# Mutating a minibinder against 3-oxoacyl-[acyl-carrier-protein] synthase-3

The target is 3-oxoacyl-[acyl-carrier-protein] synthase-3 from Gammaproteobacteria: MRPVYITGTGAFLPGEPITNDAMETYIGELGDEHRRLGRATLRRNGIRQRHYTRTADGQITHSNAQLAANAVREALTQGRCRDDRLDFLATGTTQGDLLVPGFASAVQAELGIANLEIASFQSVCASSLMALKMAQFSVQSGQSEAAVASGSESACRWFQPDFYAESYRDNPDPGVEFLRWTLSDGAGAVLIEPEPAASGRSLRIDWIEQRSFADRFPACMYAGMADNRHDTEVWSHYRSPGEAHQAGALTLKQDLKLLYQIFPVWVGYYLEVLDKHGIEPGDIDAFLPHYSARSLGREMERLLEATGAMIPTERWFNNLETRGNTGSASVFVMLDDWLRSTDPQPGQTVLCFVPESGRALAAFMHLTVV

The starting design is a 69-residue minibinder: MSSEERDLLFYGIAAEYYEGVKPEEFKDADKLEEALSVYLPPEKAKRFAREIVEQNIYKKYRGTFEKLR

Modelled complex:
């Protein structure tokens, strides 16, 4: 098995940054109580600006596939990879533009690159590392000489007022408003090859770890059912799409109480991963954690400090404040930001941590700068 | 602190802070096992619960538990 290197990264964030005060122009207005919940969410999440695939007057600027393709193009350009050298495209997203077929074919179509092997990964935040792990195996085995993994989200389409049943306007939900005021749009991508780039820094992929805990938890962030705790019916079990909509089965929701219950599972897995690989927290030169809100990041710090597993805070890198929560794009956007804003030196190690609240899952990636 | 002792401390903290196990209940391996079953496979939950009791993790790290409250 040959080594695998990230030789190019890309990020695409649509349009101008949108400040907190301007958000309702883009996600719409639902009422005063919904806004109160949203403002409370903004205080907890720590986000100050983000990006949307909509203009202020409501025009859609990009499909999800176009977001992903733009990030892939940036990664290919950075890595100086010609189209005819690319063998494999793996895509990650919470939800593609179409329900059928899989998302990777739409991204290939936007790229216009012939003769690709493709794979589509659909989860939530960890979708991109699922895609990268598959792409890594293809390069590692010699089946591909160059591969790309992407992560992208077009979340704002879920948040438009007309996507909610009339009853939601009368019964605001903190979990729905948490998503509306936290999730936003963007894409990231990485190019991988069996040799480091001829110039500049490359990142060797040392390992990718992932584990699902879905055997113990119901869906936590979901669309396609009305109630993750009491119902087993999904949107396609209703008599019509209109009945599914009226029941709230087509609304994107977050179970905030469950999210908090899942949080210790992610931290426990972090401890297990450190032990498995013989890593001391002090050995990690850069820690790139994805979390949906600053308040969750602070809770992680408290637990890690209390248990002696804390990575020194000066080595933490996170871009939530300025990029928003871009779901599956986050880890690649964060890696691209880290590479551009720091001067990584050969031999430095990077740990990426991607907890995901679709059900209960977490992924890690360990990199060495070369 | 060994990696195993670190795990026992973390799961003790999770039992108290997230699952509501009371300080006096840290002598009760069955109550700890029930709490830890949320986070761990059955065999690990049972083993860690017994180790938390046998190693007296709550008493050894009382200051840490109290600081997190």
């Amino acid at each position: 098995m040959r080594p695998v290197y990230i030789t190019g990264t890309g990020a695409f964030l649509p349009g101008e940054p949108i400040t907190n005060d301007a958000m309702e122009t883009y996600i719409g207005e639902l009422g005063d109580e919904h806004r109160r919940l949203g403002r409370a969410t903004l205080r907890r999440n720590g986000i100050r600006q983000r990006h949307y695939t909509r203009t202020a007057d409501g025009q859609i600027t990009h499909s999800n596939a176009q977001l992903a393709a733009n990030a892939v193009r940036e990664a290919l350009t950075q890595g100086r990879c010609r189209d005819d050298r690319l063998d494999f495209l793996a895509t990650g997203t919470t939800q593609g533009d179409l329900l059928v077929p899989g998302f990777a074919s739409a991204v290939q179509a936007e790229l216009g690159i012939a003769n690709l092997e493709i794979a589509s990964f659909q989860s939530v935040c960890a979708s991109s590392l699922m895609a990268l792990k598959m792409a890594q195996f293809s390069v590692q085995s010699g089946q591909s000489e160059a591969a790309v993994a992407s992560g992208s989200e077009s979340a704002c389409r879920w948040f438009q007022p007309d996507f909610y049943a009339e009853s939601y306007r009368d019964n605001p939900d903190p979990g729905v408003e948490f998503l509306r005021w936290t999730l936003s749009d963007g894409a990231g991508a990485v190019l991988i090859e069996p040799e480091p780039a001829a110039s500049g820094r490359s990142l060797r992929i040392d390992w990718i770890e992932q584990r699902s805990f879905a055997d113990r938890f119901p869906a936590c962030m979901y669309a396609g059912m009305a109630d993750n705790r009491h119902d087993t019916e999904v949107w396609s079990h209703y008599r019509s799409p209109g009945e599914a909509h009226q029941a709230g089965a087509l609304t994107l929701k977050q179970d905030l109480k469950l999210l908090y219950q899942i949080f210790p599972v992610w931290v426990g897995y972090y401890l297990e991963v450190l032990d498995k690989h013989g890593i001391e927290p002090g050995d990690i030169d850069a820690f790139l954690p994805h979390y949906s809100a600053r308040s969750l990041g602070r809770e992680m710090e408290r637990l890690l400090e209390a248990t002696g597993a804390m990575i020194p805070t000066e080595r933490w890198f996170n871009n939530l404040e300025t990029r928003g929560n871009t779901g599956s794009a986050s880890v690649f956007v964060m890696l691209d930001d880290w590479l551009r804003s720091t001067d990584p030196q050969p031999g430095q190690t990077v740990l990426c941590f991607v907890p995901e609240s679709g059900r209960a899952l977490a992924a890690f990636m360990h990199l060495t700068v070369v | 602190m060994s990696s195993e002792e670190r795990d026992l401390l973390f799961y003790g903290i999770a039992a108290e802070y997230y699952e509501g196990v009371k300080p006096e209940e840290f002598k009760d391996a069955d109550k700890l096992e029930e709490a830890l079953s949320v986070y761990l496979p059955p065999e690990k939950a049972k083993r860690f619960a017994r180790e938390i009791v046998e190693q007296n993790i709550y008493k050894k790290y009382r200051g840490t538990f109290e600081k997190l409250r």

The site is mostly helical. Target Pro264, Val265, Val267, Gly268, Leu271, Leu303, Ala306 and Thr307 form a largely nonpolar patch, bordered by charged Arg216, Glu272, Asp275, Glu299 and Arg302. The binder engages it mainly through helix 1, supported by helices 3 and 5.

All structures and outcomes here are computed predictions, and none comes from an experiment. Each variant is built from and compared with the working design, the best one so far.

## R6F

R6F scores far below the starting design. In helix 1, binder Arg6 rests against target Leu271 and Thr307; with phenylalanine there, the model cannot place the binder reliably. A rigid ring may be a poor substitute for a flexible chain with a charged tip, even beside a leucine.

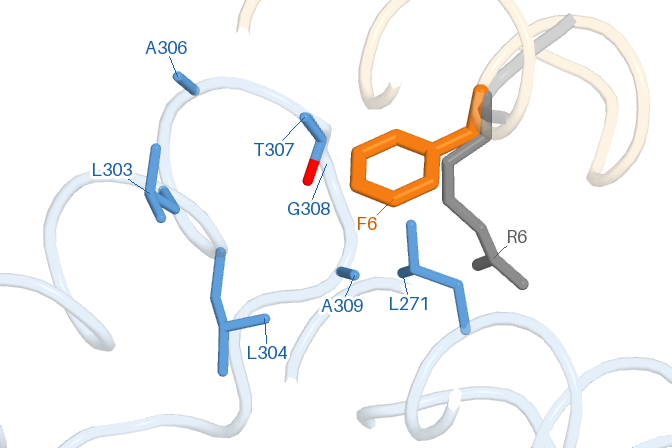
R6F overlaid on the earlier pose, with the old side chain gray, the new one orange and target residues, including Leu271 and Thr307, blue. Each close-up shows one of several predicted models, with close polar atoms joined by dashes; the discussion ignores those that don't recur across predictions.

## Y17D and K67R

Y17D with K67R leaves the modelled interaction about the same, so neither is kept. Binder Tyr17, in helix 1, hydrogen-bonds to target Arg302, and Asp17 forms a salt bridge instead. Binder Phe10 also gains packing against target Leu303, while position 67 in helix 5 makes no lasting contact in either form. The contacts do not explain why these gains bring no benefit.

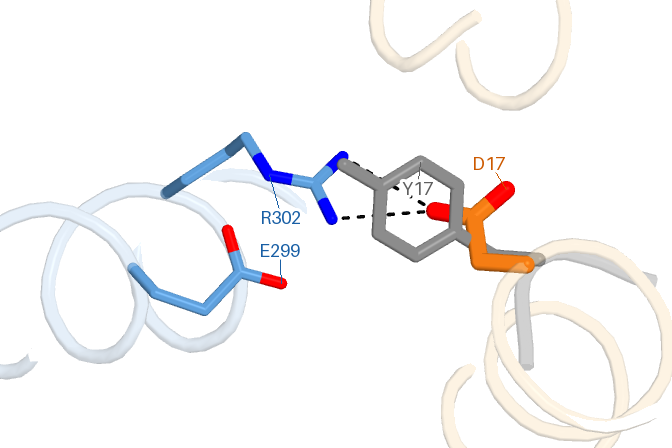
Y17D beside target Glu299 and Arg302.

## L9R and Y39E

With L9R and Y39E, the design is far less likely to bind, by the model. Binder Leu9 in helix 1 grazes target Ala306 and Thr307, and Tyr39 in helix 3 lies against target Pro264 and Val265. The variant has no dependable pose. Both mutations bring charge to uncharged surfaces, and either could be responsible.

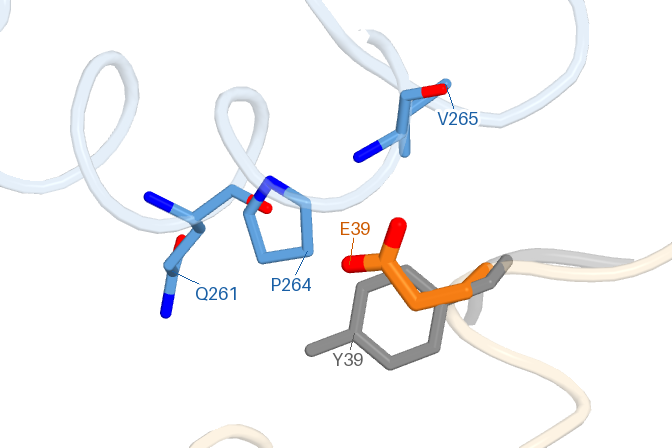
Y39E overlaid on the earlier pose, near target Gln261, Pro264 and Val265.

## R6E and L68F

Pairing R6E with L68F is expected to hurt greatly. Binder Leu68, in helix 5, originally packs against target Arg302 and Ala306, with a backbone hydrogen bond to Arg302. The new contacts are uncertain. Phenylalanine might crowd that spot, or binder Glu6 might be repelled by target Asp275.

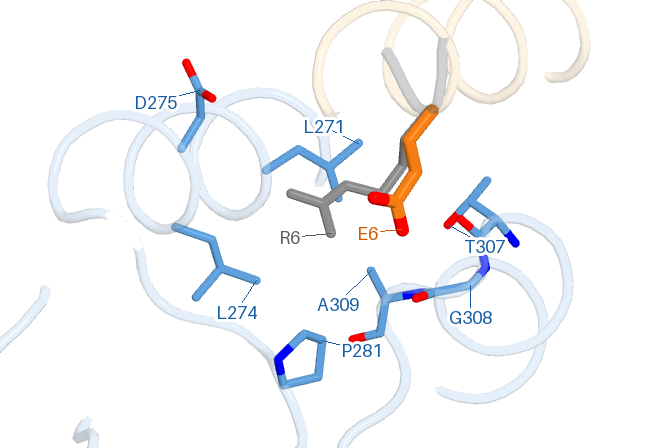
R6E overlaid on the earlier pose, near target Leu271, Asp275 and Thr307.

## Y17F and Y39K

The modelled interaction gets much weaker with Y17F and Y39K, and no clear binding arrangement emerges. Binder Phe17 lacks the hydroxyl for a hydrogen bond to target Arg302, while Lys39 replaces the ring that covers target Pro264 and Val265. This variant alone cannot separate the effects.

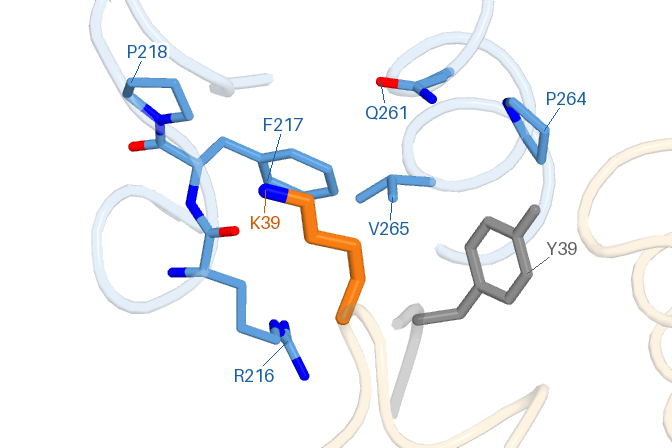
Y39K overlaid on the earlier pose, near target Phe217, Pro264 and Val265.

## F10I and Y11N

The variant carrying F10I and Y11N scores below the working design. In helix 1, binder Phe10 spans target Pro264, Val267, Gly268, Leu271 and Thr307, whereas Tyr11 only brushes Gly268. The variant's placement is unresolved. Shorter, branched isoleucine may cover the patch poorly, though asparagine could also unsettle the helix.

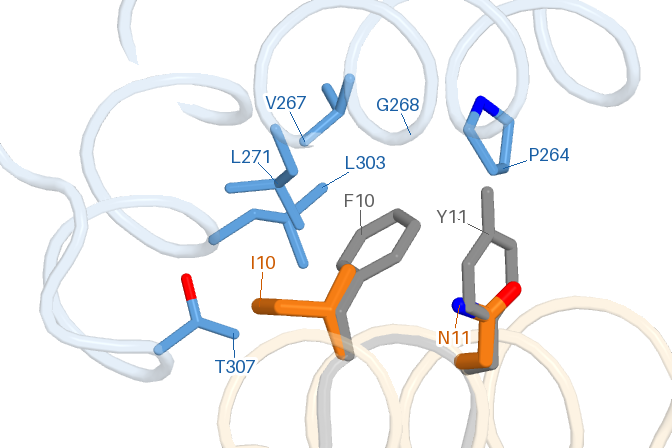
F10I and Y11N overlaid on the earlier pose, near target Pro264, Gly268 and Leu271.

## Y39K

Y39K alone makes binding less likely, by the model. No reliable pose remains, suggesting that lysine cannot replace the binder's ring against target Pro264 and Val265. The drop is smaller than with Y17F included, so removing that hydroxyl probably carries its own cost.

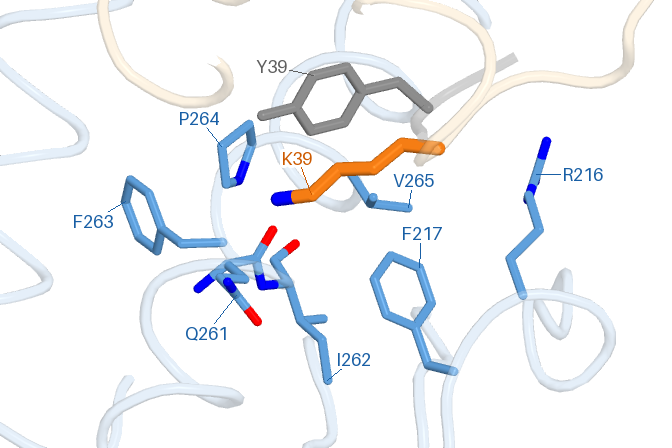
Y39K overlaid on the earlier pose, near target Gln261, Pro264 and Val265.

## I13Y

I13Y is expected to hurt. Binder Ile13, in helix 1, makes only glancing contact with target Leu303, Ala306 and Thr307, and tyrosine's contacts cannot be assigned with confidence. Light contact need not mean spare room: the ring may be too bulky.

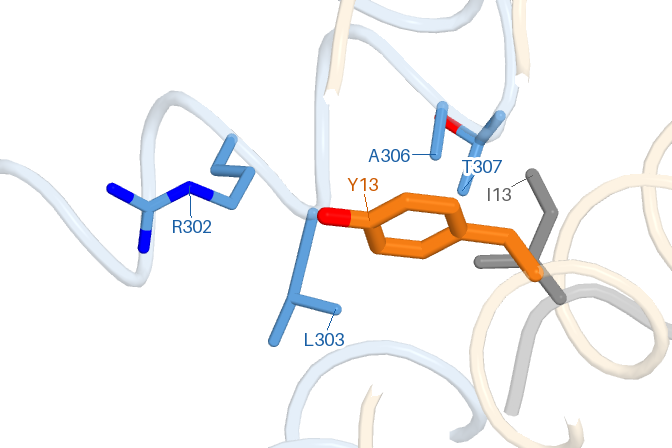
I13Y beside target Leu303, Ala306 and Thr307.

## L9E

L9E greatly weakens the modelled interaction. Although binder Leu9 only skims target Ala306 and Thr307, its replacement leaves the pose undefined. Such light contacts do not explain so large a loss; one possibility is that glutamate would be partly shielded from water without a charged partner.

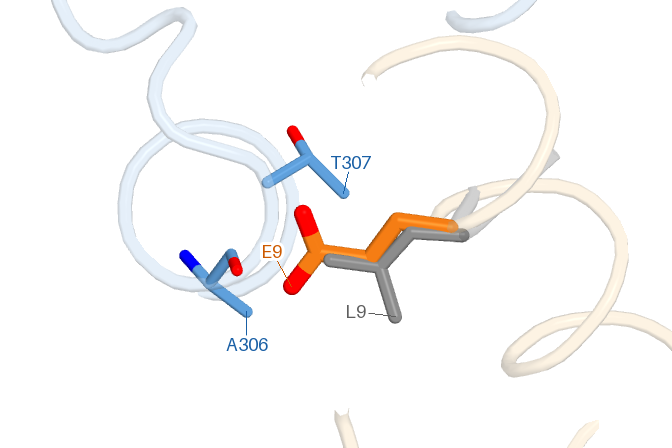
L9E overlaid on the earlier pose, near target Ala306 and Thr307.

## L9Y and F10M

Together, L9Y and F10M score far below the working design. The model finds no convincing pose. Binder Tyr9 may be too large beside target Ala306 and Thr307, or flexible Met10 may fail to reproduce the broad packing of Phe10.

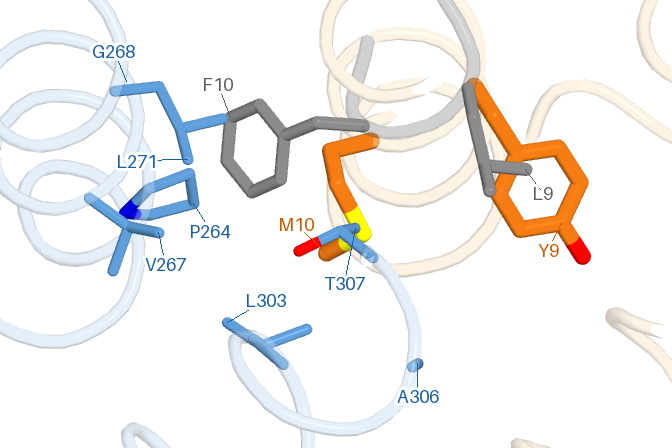
F10M and L9Y overlaid on the earlier pose, near target Pro264, Leu271 and Thr307.

## Y17D and T64V

Predicted binding is essentially unchanged by Y17D with T64V, and the starting sequence remains the working design. This time binder Asp17 hardly reaches target Arg302, casting doubt on its earlier salt bridge. In helix 5, Val64 sits against target Ala306 just as the similarly shaped Thr64 does.

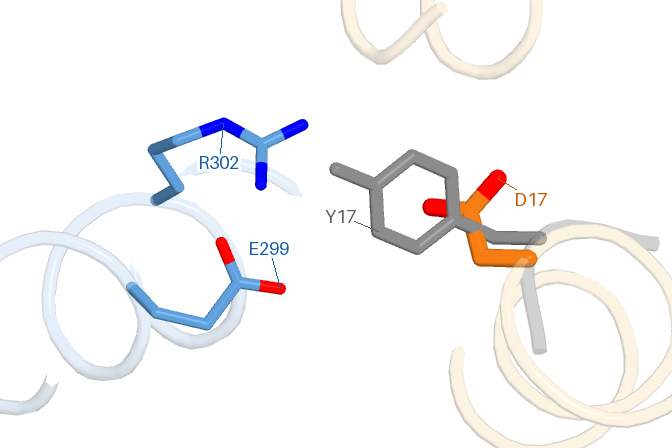
Y17D with target Glu299 and Arg302.

## Y17R

Y17R makes the design far more likely to bind, by the model, and is carried forward. Binder position 17 trades its hydrogen bond to target Arg302 for a salt bridge with target Glu299. The gain comes despite the like charge of Arg302 nearby and the loss of binder Leu68's backbone hydrogen bond to it.

Aspartate brings no gain here, so pairing with Glu299 appears more valuable than pairing with Arg302. Arginine has both the charge and the reach for that.

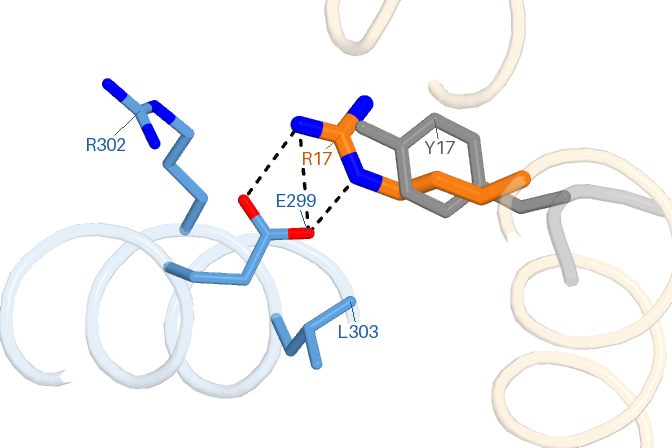
Y17R beside target Glu299, Arg302 and Leu303.

## L68A

L68A scores far below the new working design. Binder Leu68 packs against target Arg302 and Ala306, which alanine scarcely reaches, and binder Arg6 also loses its packing on target Thr307. This single mutation suggests that helix 5 needs nonpolar bulk here to support the interface.

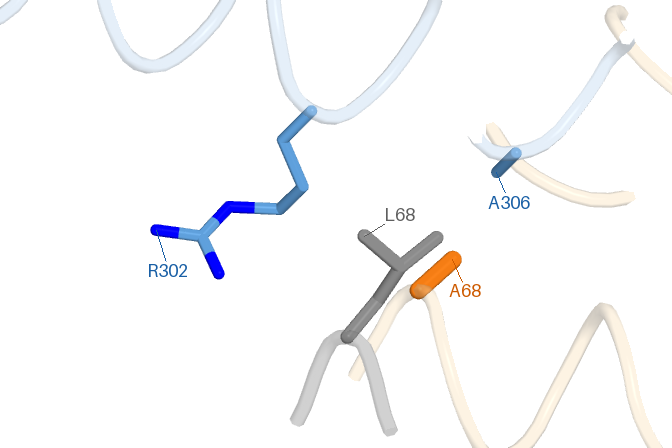
L68A beside target Arg302 and Ala306.

## L9Y and L40Y

Combining L9Y with L40Y is expected to hurt badly. In the working design, binder Leu9 now rests on target Thr307, while Leu40, in a loop, lightly touches target Arg216. The variant cannot be positioned reliably. Both variants containing L9Y fare poorly, which makes it a suspect, but neither isolates it.

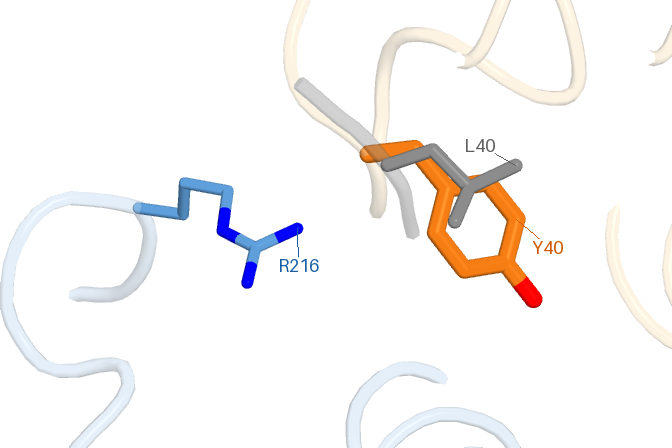
L40Y overlaid on the earlier pose, near target Arg216.

## D7F and L68I

The modelled interaction gets stronger with D7F and L68I, and both join Y17R in the working design. Binder Asp7, in helix 1, sits near the like charge of target Asp275; Phe7 instead packs against target Leu271, Glu272 and Asp275. Binder Ile68 keeps contact with target Arg302 and exchanges Ala306 for Leu303.

Elsewhere, binder Arg6 gains hydrogen bonds to the backbone of target Thr307 and Gly308, and Lys44 in binder helix 4 forms a salt bridge with target Glu272. Replacing repulsion with packing is a plausible cause of the gain, but the credit belongs to the pair.

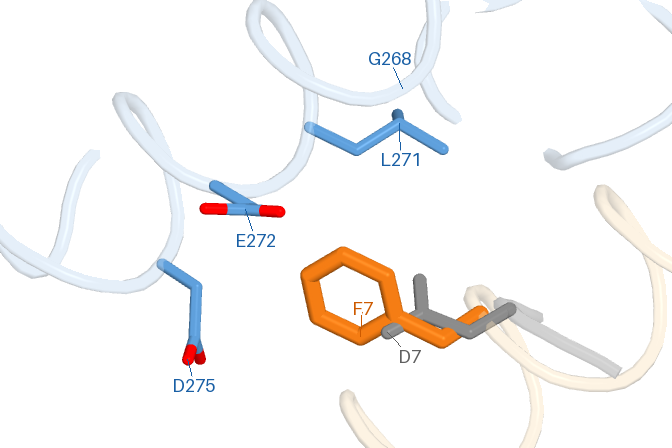
D7F beside target Leu271, Glu272 and Asp275.

## F10H and E19R

F10H with E19R scores level with the working design and is not adopted. Binder His10 retains much of phenylalanine's packing, loses target Leu303 and hydrogen-bonds to the backbone of target Pro264 and Gly268. Arg19 in helix 1 just reaches target Gln261, whereas Glu19 has no stable partner.

Binder Ala14 and Tyr18 gain contacts, while Tyr39 loses a backbone hydrogen bond to target Arg216. Set against the isoleucine and methionine variants, this hints that a flat ring suits position 10, although each carries a second mutation.

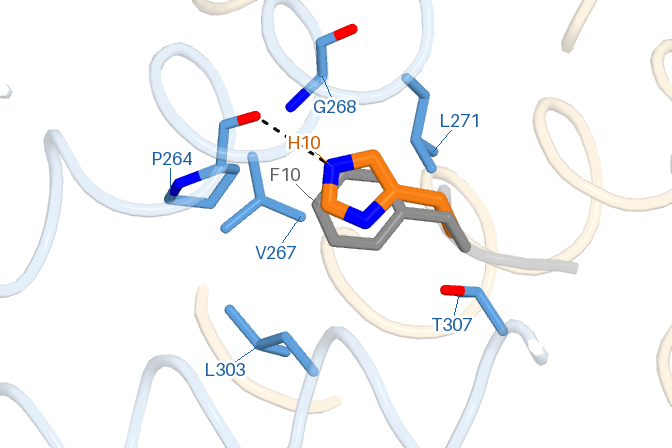
F10H among target Pro264, Val267, Gly268 and Leu271.

## E19R and T64V

E19R with T64V is expected neither to help nor to hurt, so the working design stands. Binder Arg19 now hydrogen-bonds to target Gln261, and Val64 preserves the contact with target Ala306. Binder Tyr18 gains contacts with target Tyr260 and Gln261, and binder Val38 with target Phe217, but Leu9 loses its packing on target Thr307. Added contacts need not improve predicted binding.

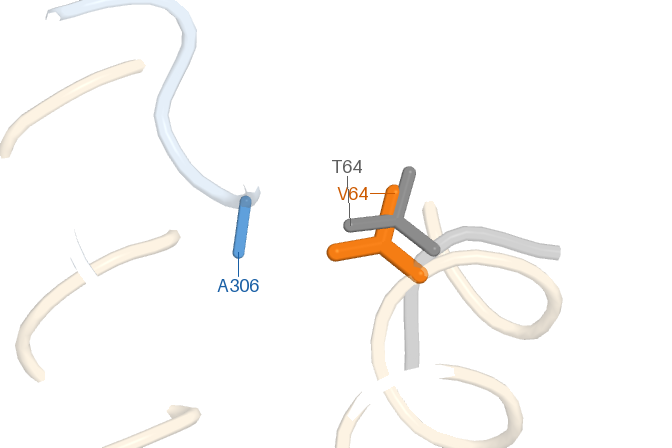
T64V beside target Ala306.

## The resulting design

The best design carries D7F, Y17R and L68I, scores far above the start and has a confidently predicted interface: MSSEERFLLFYGIAAERYEGVKPEEFKDADKLEEALSVYLPPEKAKRFAREIVEQNIYKKYRGTFEKIR

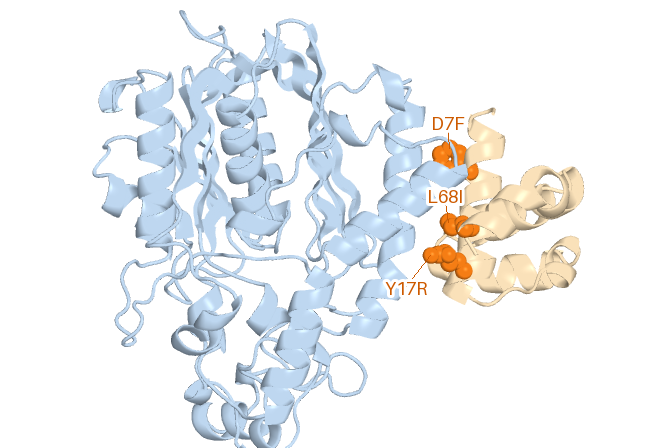
The whole final complex, with the target pale blue, the binder pale orange and the side chains changed by D7F, Y17R and L68I as orange spheres.

## What this target wants from a binder

The predictions favor covering the target's nonpolar patch with rings: binder Phe10 across Pro264, Val267, Gly268 and Leu271, Tyr18 against Pro264 and Leu303, and Tyr39 against Pro264 and Val265. Histidine appears tolerable at position 10, and the case for Tyr18 rests on contacts alone. Binder position 68 does best with a substantial aliphatic side chain, leucine or isoleucine, against target Arg302.

At the charged border, the clearest preference is for binder Arg17 paired with target Glu299. The model also favors keeping Arg6 beside target Thr307 and, at least alongside Ile68, placing phenylalanine rather than aspartate at position 7 near target Asp275.

The predictions argue against phenylalanine at binder position 6, glutamate at 9, tyrosine at 13, lysine at 39 and alanine at 68. Other charged replacements at 9 and 39, glutamate at 6 and tyrosine at 9 look unfavorable too, though only in paired mutations. Even the modestly engaged Leu9 and Ile13 seem best retained.